Design review of a nanobody against the Dystrophin-1 calponin-homology domain

Target, the calponin-homology domain of Caenorhabditis elegans Dystrophin-1: EKLSEAIKQWCIEVMKSYEEIDVYDFTSSFRDGHAFNYLIHSYDRKLINLTKTAEMSAIDRIENAFAVAEKTWNVPRLLNPKDLHSDQLDSHSVLCYLMSLYLAMI

Starting nanobody: QVQLAESGGGLVQPGGSLRLSCSASGGGFFYAYMGWYRQAPGKQRELVASIAPFLLGTTNYADSVKGRFTISRDNVEKRVYLEMNNLKPEDTAVYYCNAKNRFDDYWGQGTQVTVSS

Modelled complex:
């Protein structure tokens, strides 16, 4: 899908500045919560404290990113952090969230 | 936050070509409209070309440069280019790189382009 590939390319390009992560899907690549925080950090490093996120659990990292995006740009909570760890996670749900985030940042 | 540095200006004969480069650092590159403006002595600064944020891809050009100038971006190197072909004396100006997001507007120091026989 053209939109899916565009969003994936955005994530891949951002993650080149953050060595610990390789984005290849919209499910497992986001499960540990780092990628969401790196996307926000790439906009403005003051929005995310990477020293603190490194010490968080995966669920707390995801919550941190969602909370910051909501506070900063009113990005809607289209996902719950626990959804990223569900066997029933639909990659389309993550894609919709990422699109919402991107559009808020431009 | 965004820091911009231009290069590539110089003296060229009419009909010649130059390539301007603008490096961007400090974050925000993917989320900004990037553009080139120019200012000739005694004139107001005018838009030359702009390119939309990373995924949007659209470009916009001043009528006076359409077909002769091309803006592009390199997302890996975080650079924006202006390819200037068939240069004319009226293109003589200081060219400024610009980055613009919803909240802020950033400018480089400028690079001189002089088109003269």
């Amino acid at each position: 899908e053209k939109l899916s590939e565009a969003i994936k390319q955005w994530c891949i390009e951002v993650m080149k500045s953050y060595e610990e992560i390789d984005v290849y899907d919209f499910t497992s690549s986001f499960r540990d919560g780092h990628a969401f925080n790196y996307l926000i950090h790439s906009y403005d490093r003051k929005l995310i404290n990477l020293t603190k996120t490194a010490e968080m659990s995966a669920i707390d990292r995801i919550e941190n990113a969602f909370a910051v995006a909501e506070k900063t740009w009113n990005v809607p909570r289209l996902l719950n952090p626990k959804d990223l760890h569900s066997d029933q996670l639909d990659s389309h749900s993550v894609l919709c969230y990422l699109m919402s985030l991107y559009l808020a940042m431009i | 936050q965004v820091q911009l540095a231009e290069s590539g200006g110089g003296l060229v004969q009419p009909g010649g070509s130059l390539r301007l480069s603008c490096s961007a650092s400090g974050g925000g590159f993917f989320y900004a409209y990037m553009g080139w403006y120019r200012q000739a002595p005694g004139k107001q600064r005018e838009l030359v070309a702009s390119i939309a944020p990373f995924l949007l891809g659209t470009t916009n050009y001043a009528d006076s440069v359409k077909g002769r100038f091309t803006i592009s971006r390199d997302n890996v190197e975080k650079r924006v280019y202006l390819e200037m072909n068939n240069l004319k004396p009226e293109d003589t100006a200081v060219y400024y790189c610009n980055a613009k997001n919803r909240f802020d507007d950033y400018w480089g120091q400028g690079t001189q382009v002089t088109v003269s026989s």

The site was largely helical, bringing together the target's stretches from Ala6 to Val14, Leu39 to Arg45 and Tyr102 to Ile106, along with Trp73. It offered aromatic and aliphatic surface mixed with polar groups. Residues are numbered sequentially along each chain, without an antibody numbering scheme. Nothing was measured in a laboratory: every structure was computed, and each effect was judged from the predicted interface.

Each step made replacements in the working design, the best nanobody so far, which at first was the starting sequence.

The first step changed Tyr31 to Phe and Leu56 to Gly, and the prediction was that the target would be held far more weakly. In CDR1, Tyr31 had hydrogen bonded to the target's Trp10 and Ser42 while nestling against Trp10, Tyr43, Tyr102, Met105 and Ile106. The binder's Leu56, in CDR2, had only grazed the site. The variant could not be placed reliably, so the missing hydroxyl was only a plausible cause.

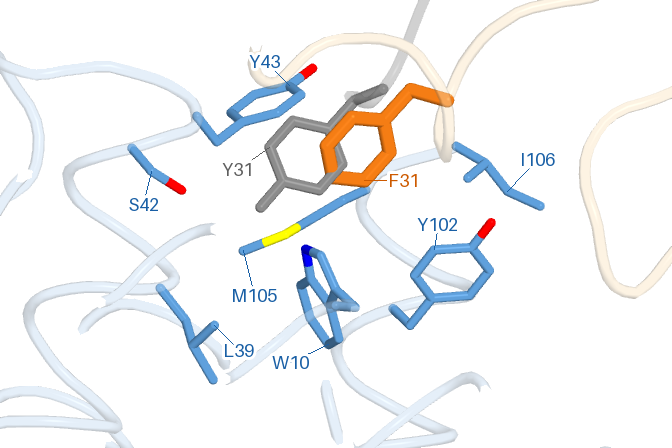
Tyr31 to Phe is shown with the old side chain gray, the new one orange and target residues, including Trp10 and Ser42, blue. Dashes in these pictures mark polar contacts in a single prediction; a bond that most other predictions lack is treated as absent in the text.

The next variant combined Tyr31 to Phe, Asn101 to Phe and Phe103 to Trp. Its affinity was estimated to be far below the working design's. In CDR3, Asn101 had brushed the target's Tyr43, and Phe103 both Tyr43 and Trp73. No dependable complex emerged, leaving the added bulk inseparable from the loss of the hydroxyl.

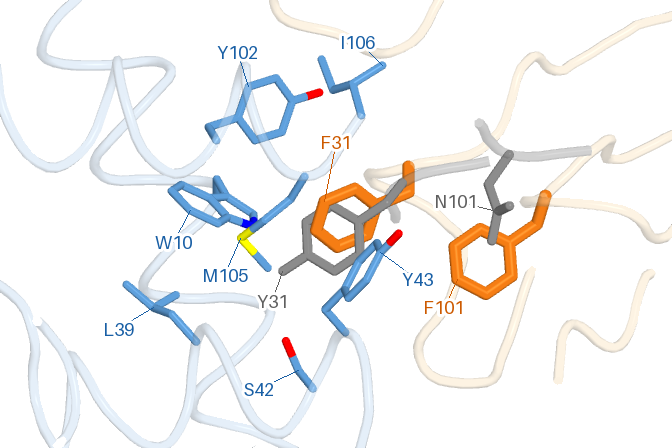
Tyr31 to Phe and Asn101 to Phe appear beside target Trp10, Ser42 and Tyr43.

For Gly27 to Gln, Phe30 to Met and Phe54 to Tyr, the predicted call was enhanced binding. Where glycine had made little contact, Gln27 in CDR1 hydrogen bonded to the backbone of the target's His41 and Arg45 and lay against Asp44 and Arg45. Met30 kept its predecessor's contacts with target Glu13 and Val14, while Tyr54 in CDR2 kept target Trp10 and Glu13 but left Gln9. Elsewhere, Gly28 and framework Lys78 lost hydrogen bonds to target Ser42 and Ser17, respectively, and Arg102 came off target Ile106. Glutamine's reach and polar amide may have outweighed those losses, though its effect was not isolated. All three replacements were carried forward.

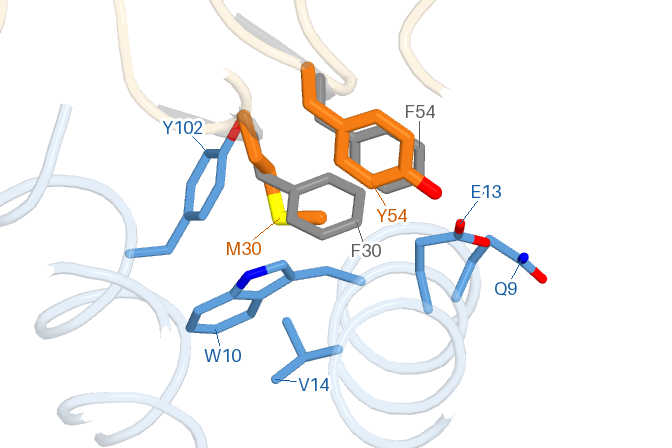
Phe54 to Tyr and Phe30 to Met are drawn with target Gln9, Trp10, Glu13 and Val14.

The computed outcome of Pro53 to Phe with Leu55 to Ile was a large loss of binding. Within CDR2, Pro53 had rested on the target's Ile106, and Leu55 on its Ala6, Trp10 and Tyr102. Both replacements stayed hydrophobic, suggesting a problem of shape, but there was no trustworthy structure to confirm it.

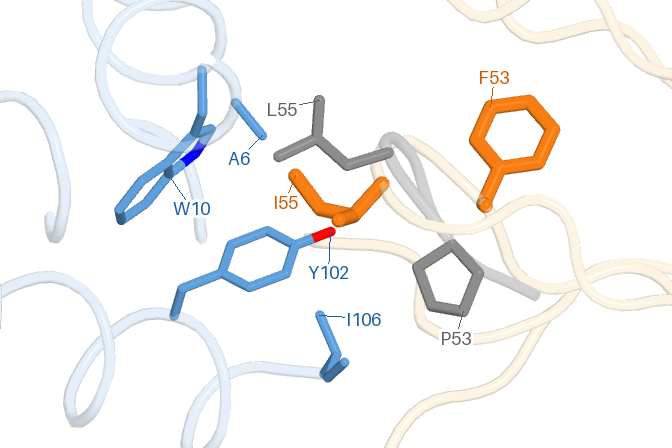
Leu55 to Ile and Pro53 to Phe are overlaid on the earlier pose, near target Ala6, Trp10, Tyr102 and Ile106.

The binder was next changed by Gly28 to Arg and Arg102 to Glu, and severe impairment was predicted, with no clear binding position. Gly28 had skimmed the target's Ser42 and Tyr43, where arginine may not have fitted. Arg102 in CDR3 had hydrogen bonded to the backbone of target Ala104, and a glutamate side chain cannot normally donate such a bond.

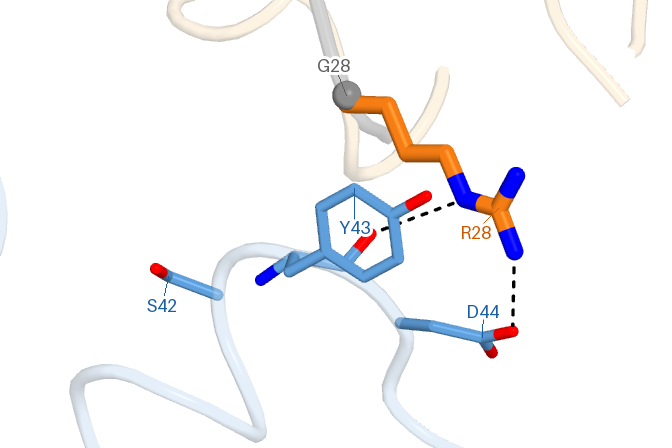
Gly28 to Arg is shown near target Ser42, Tyr43 and Asp44.

Against the working design, Tyr31 to Val, Leu55 to Phe and Leu56 to Tyr were together predicted to be far worse. Valine lacked the ring and hydroxyl that Tyr31 had presented to target Trp10 and Ser42. Bulkier rings also replaced the leucines that had covered target Ala6, Trp10, Tyr102 and Ile106. Either change could have hurt, and the variant's placement was too uncertain to tell.

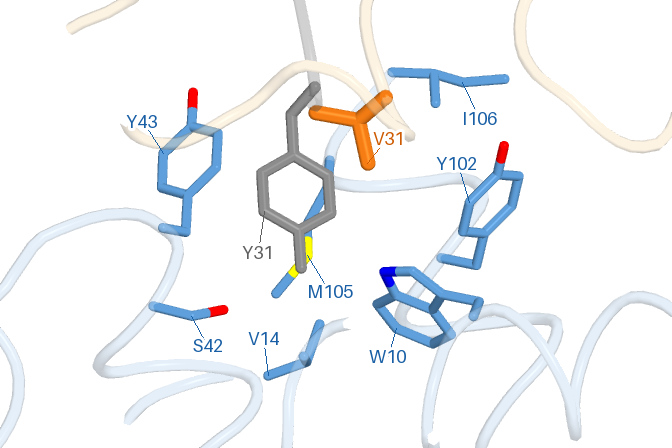
Tyr31 to Val appears among target Trp10, Ser42, Tyr43 and Met105.

With Gln27 to Trp and Tyr31 to Phe, the target was expected to be held much more weakly. This step removed both the amide that had bonded to the backbone of target His41 and Arg45 and the hydroxyl near Trp10 and Ser42. Losing these polar anchors together may explain why no convincing complex was found.

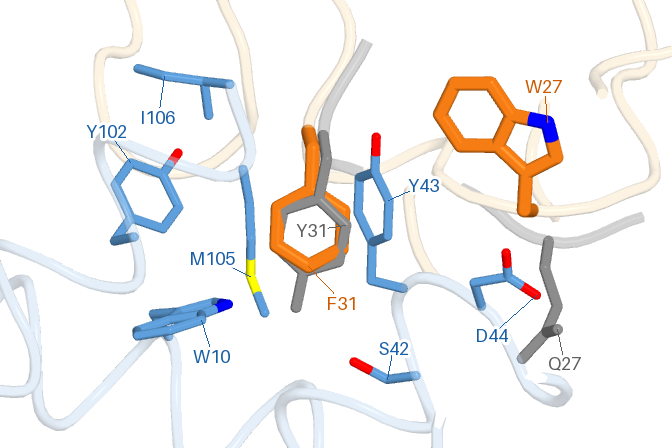
Tyr31 to Phe and Gln27 to Trp are drawn with target Trp10, Ser42, Tyr43 and Asp44.

The variant with Gly28 to Leu and Tyr54 to Ser had a lower estimated affinity than the working design. Leu28 gained contact with target Tyr43, but Gln27 no longer lay against Asp44 and Arg45 of the target. Ser54 gave up the ring's contacts with target Trp10 and Glu13 and scarcely reached Tyr102. The new contact apparently did not repay these losses.

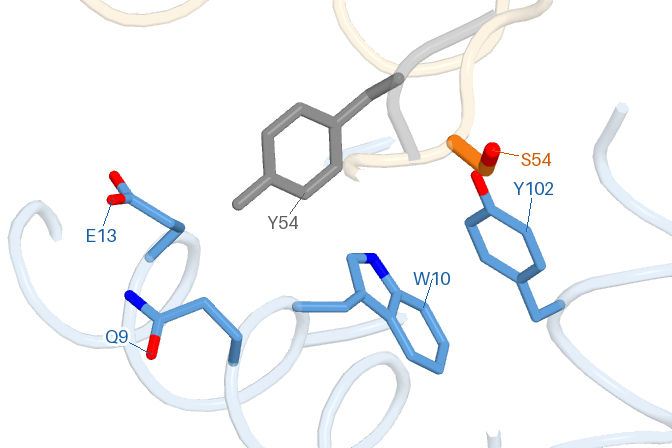
Tyr54 to Ser is shown beside target Gln9, Trp10, Glu13 and Tyr102.

Gly28 to Lys was then paired with Tyr31 to Phe, and the predicted call was sharply reduced binding. A long, charged side chain replaced the glycine near target Ser42 and Tyr43, and position 31 again lost its hydroxyl. Without a reliable pose, neither could be singled out.

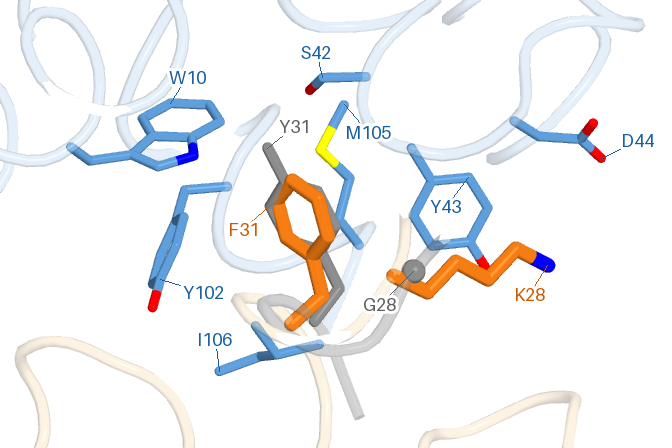
Tyr31 to Phe and Gly28 to Lys appear with target Trp10, Ser42, Tyr43 and Asp44.

Ala32 to Phe with Leu55 to Pro produced a predicted gain in binding. Position 32 in CDR1 had no consistent target contact before or after, so any contribution was presumably indirect. Pro55 retained target Ala6, Trp10 and Tyr102 and added Gln9, perhaps while stiffening CDR2. Leu56 settled onto target Tyr102, and Gln27 and Arg102 gained hydrogen bonds to the target backbone at Ser42 and Leu103, respectively. Tyr31 lost its packing against target Tyr102, as did Tyr54 against Trp10. Both replacements joined the working design.

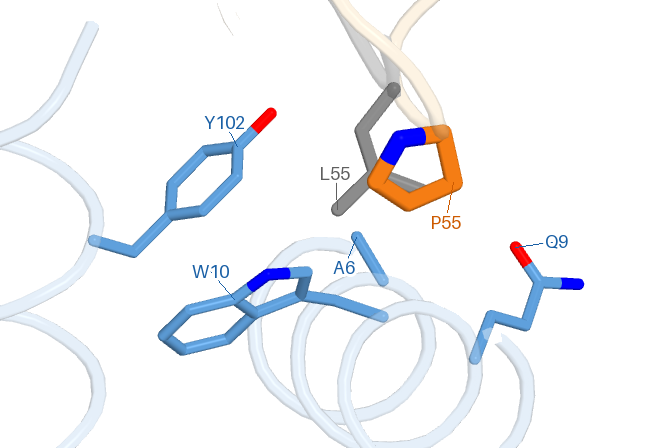
Leu55 to Pro is drawn against target Ala6, Gln9, Trp10 and Tyr102.

CDR1 was then changed by Gly28 to Pro, Met30 to Arg and Tyr33 to Phe. What followed in the prediction was heavy impairment. Pro28 met target Tyr43, Arg30 still touched target Val14, and Phe33 lost a faint contact with target Ile106. Gln27, however, lost its bonds to the target backbone at His41 and Ser42 and its contact with Tyr43, suggesting that the loop had been distorted.

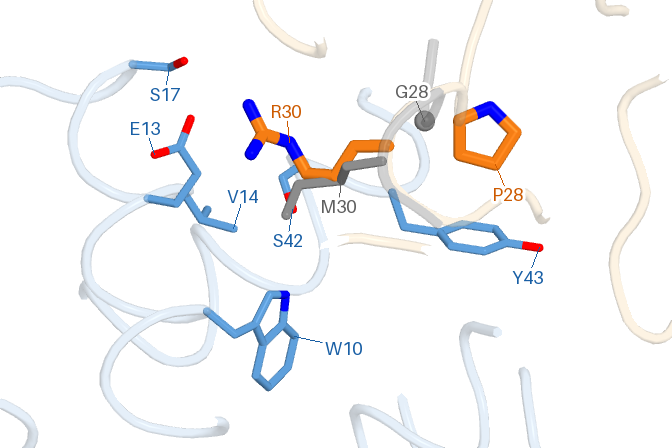
Met30 to Arg and Gly28 to Pro are shown with target Glu13, Val14, Ser42 and Tyr43.

Compared with the working design, Tyr31 to Glu plus Tyr33 to Lys was computed to be much worse, and gave no credible pose. Tyr33 had only fringed target Ile106, but Tyr31 had sat among the target's Trp10, Tyr43, Met105 and Ile106, probably a poor place to exchange a ring for a charge.

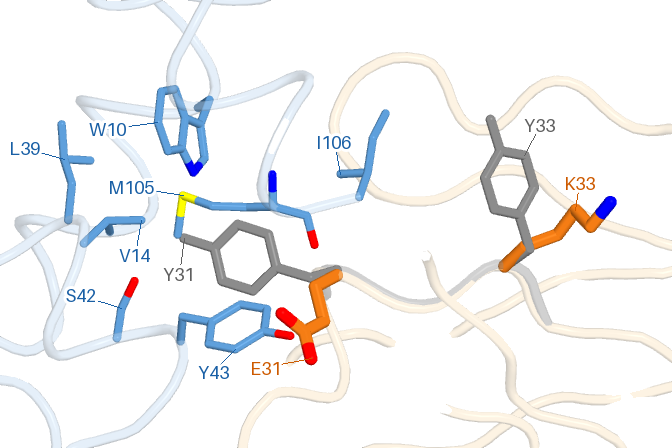
Tyr31 to Glu and Tyr33 to Lys are overlaid on the earlier pose, among target Trp10, Tyr43, Met105 and Ile106.

Adopting Gln27 to Leu, Tyr33 to Phe and Tyr54 to Glu was predicted to loosen the hold on the target greatly. Leu27 still touched target Arg45 but could not make glutamine's hydrogen bonds. Glu54 kept a backbone bond to target Tyr102 but left Glu13, possibly through charge repulsion. Phe33 remained peripheral, and Arg102 lost its bond to target Leu103.

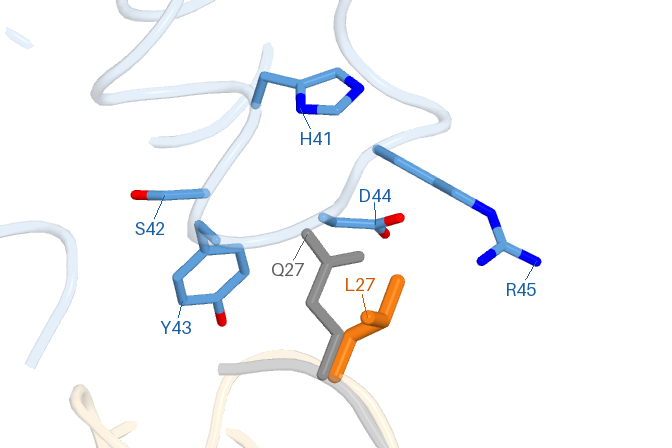
Gln27 to Leu appears alongside target His41 through Arg45.

For Gln27 to Gly with Pro53 to Leu, estimated affinity fell far below that of the working design. Restoring glycine erased the bonds to the backbone of target His41, Ser42 and Arg45. Leu53 still met target Ile106, but CDR2 contacts shifted: Tyr54 took over target Gln9 and Trp10 from Pro55, and Leu56 left target Tyr102. Both loops may have contributed to the loss.

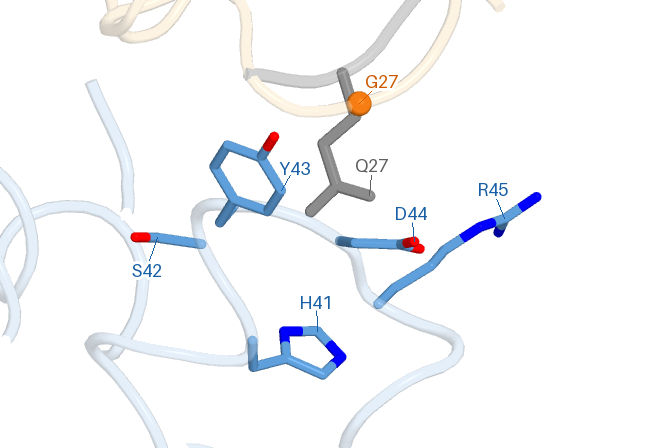
Gln27 to Gly is shown beside target His41 through Arg45.

Phe103 to Tyr and Asp104 to Glu were examined next, and were predicted to enhance binding. Tyr103 in CDR3 stayed against the target's Trp73 and added a hydrogen bond to its backbone at Ala104. Glu104, like the aspartate, hardly reached target Tyr43. The new hydroxyl was the likelier explanation, although the replacements were not tested apart. Both were kept.

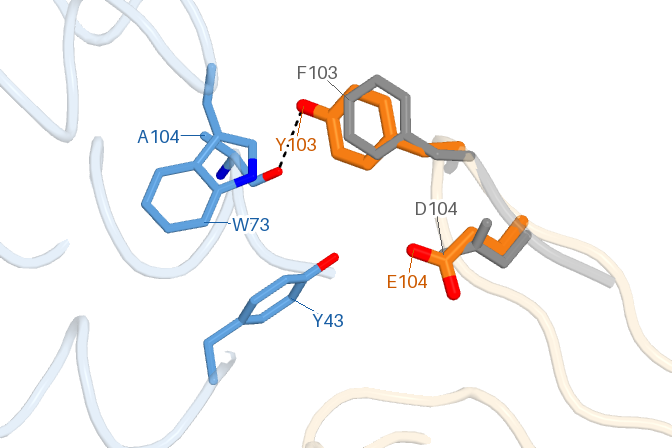
Phe103 to Tyr and Asp104 to Glu are drawn with target Tyr43, Trp73 and Ala104.

The modelled outcome of Tyr31 to Phe with Tyr103 to Gly was a large loss of binding. Phe31 preserved the ring's packing but lacked the hydrogen bonds to target Trp10 and Ser42, while Gly103 gave up target Trp73 and Ala104. The binder's Asn101 and Arg102 exchanged some old contacts for new ones, with Arg102 moving onto Trp73, but apparently could not compensate.

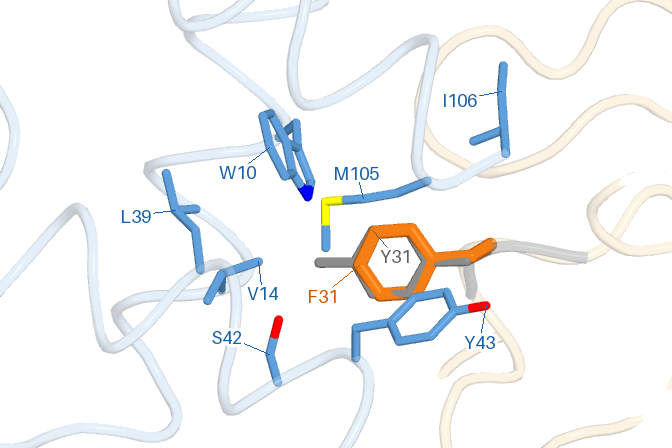
Tyr31 to Phe appears among target Trp10, Ser42, Tyr43, Met105 and Ile106.

CDR3 was changed by Asn101 to Ile, Arg102 to Trp and Tyr103 to Trp, and predicted binding was badly impaired. The old side chains had hydrogen bonded, respectively, to the target's Tyr43 and its backbone at Leu103 and Ala104. More hydrophobic replacements probably could not sustain that network, though the variant's position was unresolved.

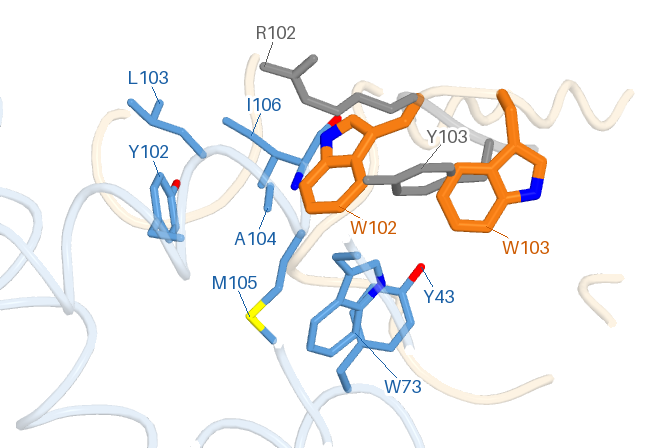
Arg102 to Trp and Tyr103 to Trp are overlaid on the earlier pose, near target Trp73, Leu103 and Ala104.

The best design overall carried Gly27 to Gln, Phe30 to Met, Ala32 to Phe, Phe54 to Tyr, Leu55 to Pro, Phe103 to Tyr and Asp104 to Glu. It was predicted to bind far better than the start, with a confidently modelled interface.

Final nanobody: QVQLAESGGGLVQPGGSLRLSCSASGQGFMYFYMGWYRQAPGKQRELVASIAPYPLGTTNYADSVKGRFTISRDNVEKRVYLEMNNLKPEDTAVYYCNAKNRYEDYWGQGTQVTVSS

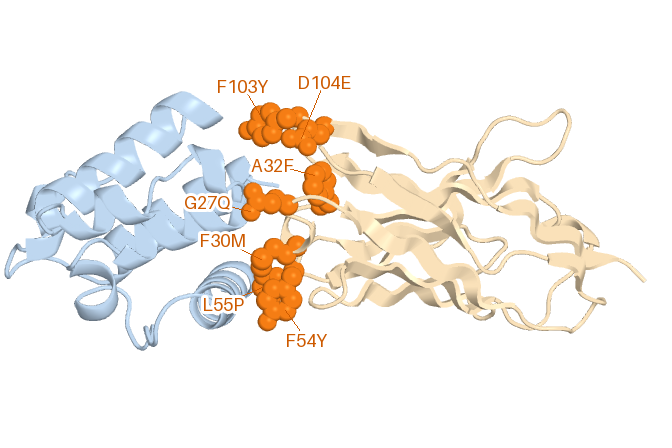
The final complex shows the target in pale blue, the binder in pale orange and side chains that differ from the start as orange spheres.

The predictions favored a binder that combined hydrophobic packing with hydrogen bonds, many of them to the target's backbone. In CDR1 that meant an amide at position 27 reaching toward target Arg45, glycine at 28, methionine at 30 against target Val14, and tyrosine at 31 bonding to target Trp10 and Ser42. In CDR2 they favored compact prolines at 53 and 55 against target Ile106 and Trp10, an aromatic ring at 54 against target Glu13, and leucine at 56 against target Tyr102. In CDR3, Asn101, Arg102 and Tyr103 supplied polar groups for the target's Tyr43 and C-terminal backbone, with the tyrosine ring resting on its Trp73.

The predictions argued against replacing Tyr31, even with phenylalanine, and against enlarging Gly28, removing the Gln27 amide, replacing Pro53 with a larger residue, making position 54 small or acidic, or trading the polar groups of CDR3 for hydrophobic bulk. Every step changed more than one residue, so these preferences remained inferences from combinations, with the case for Tyr31 recurring most often.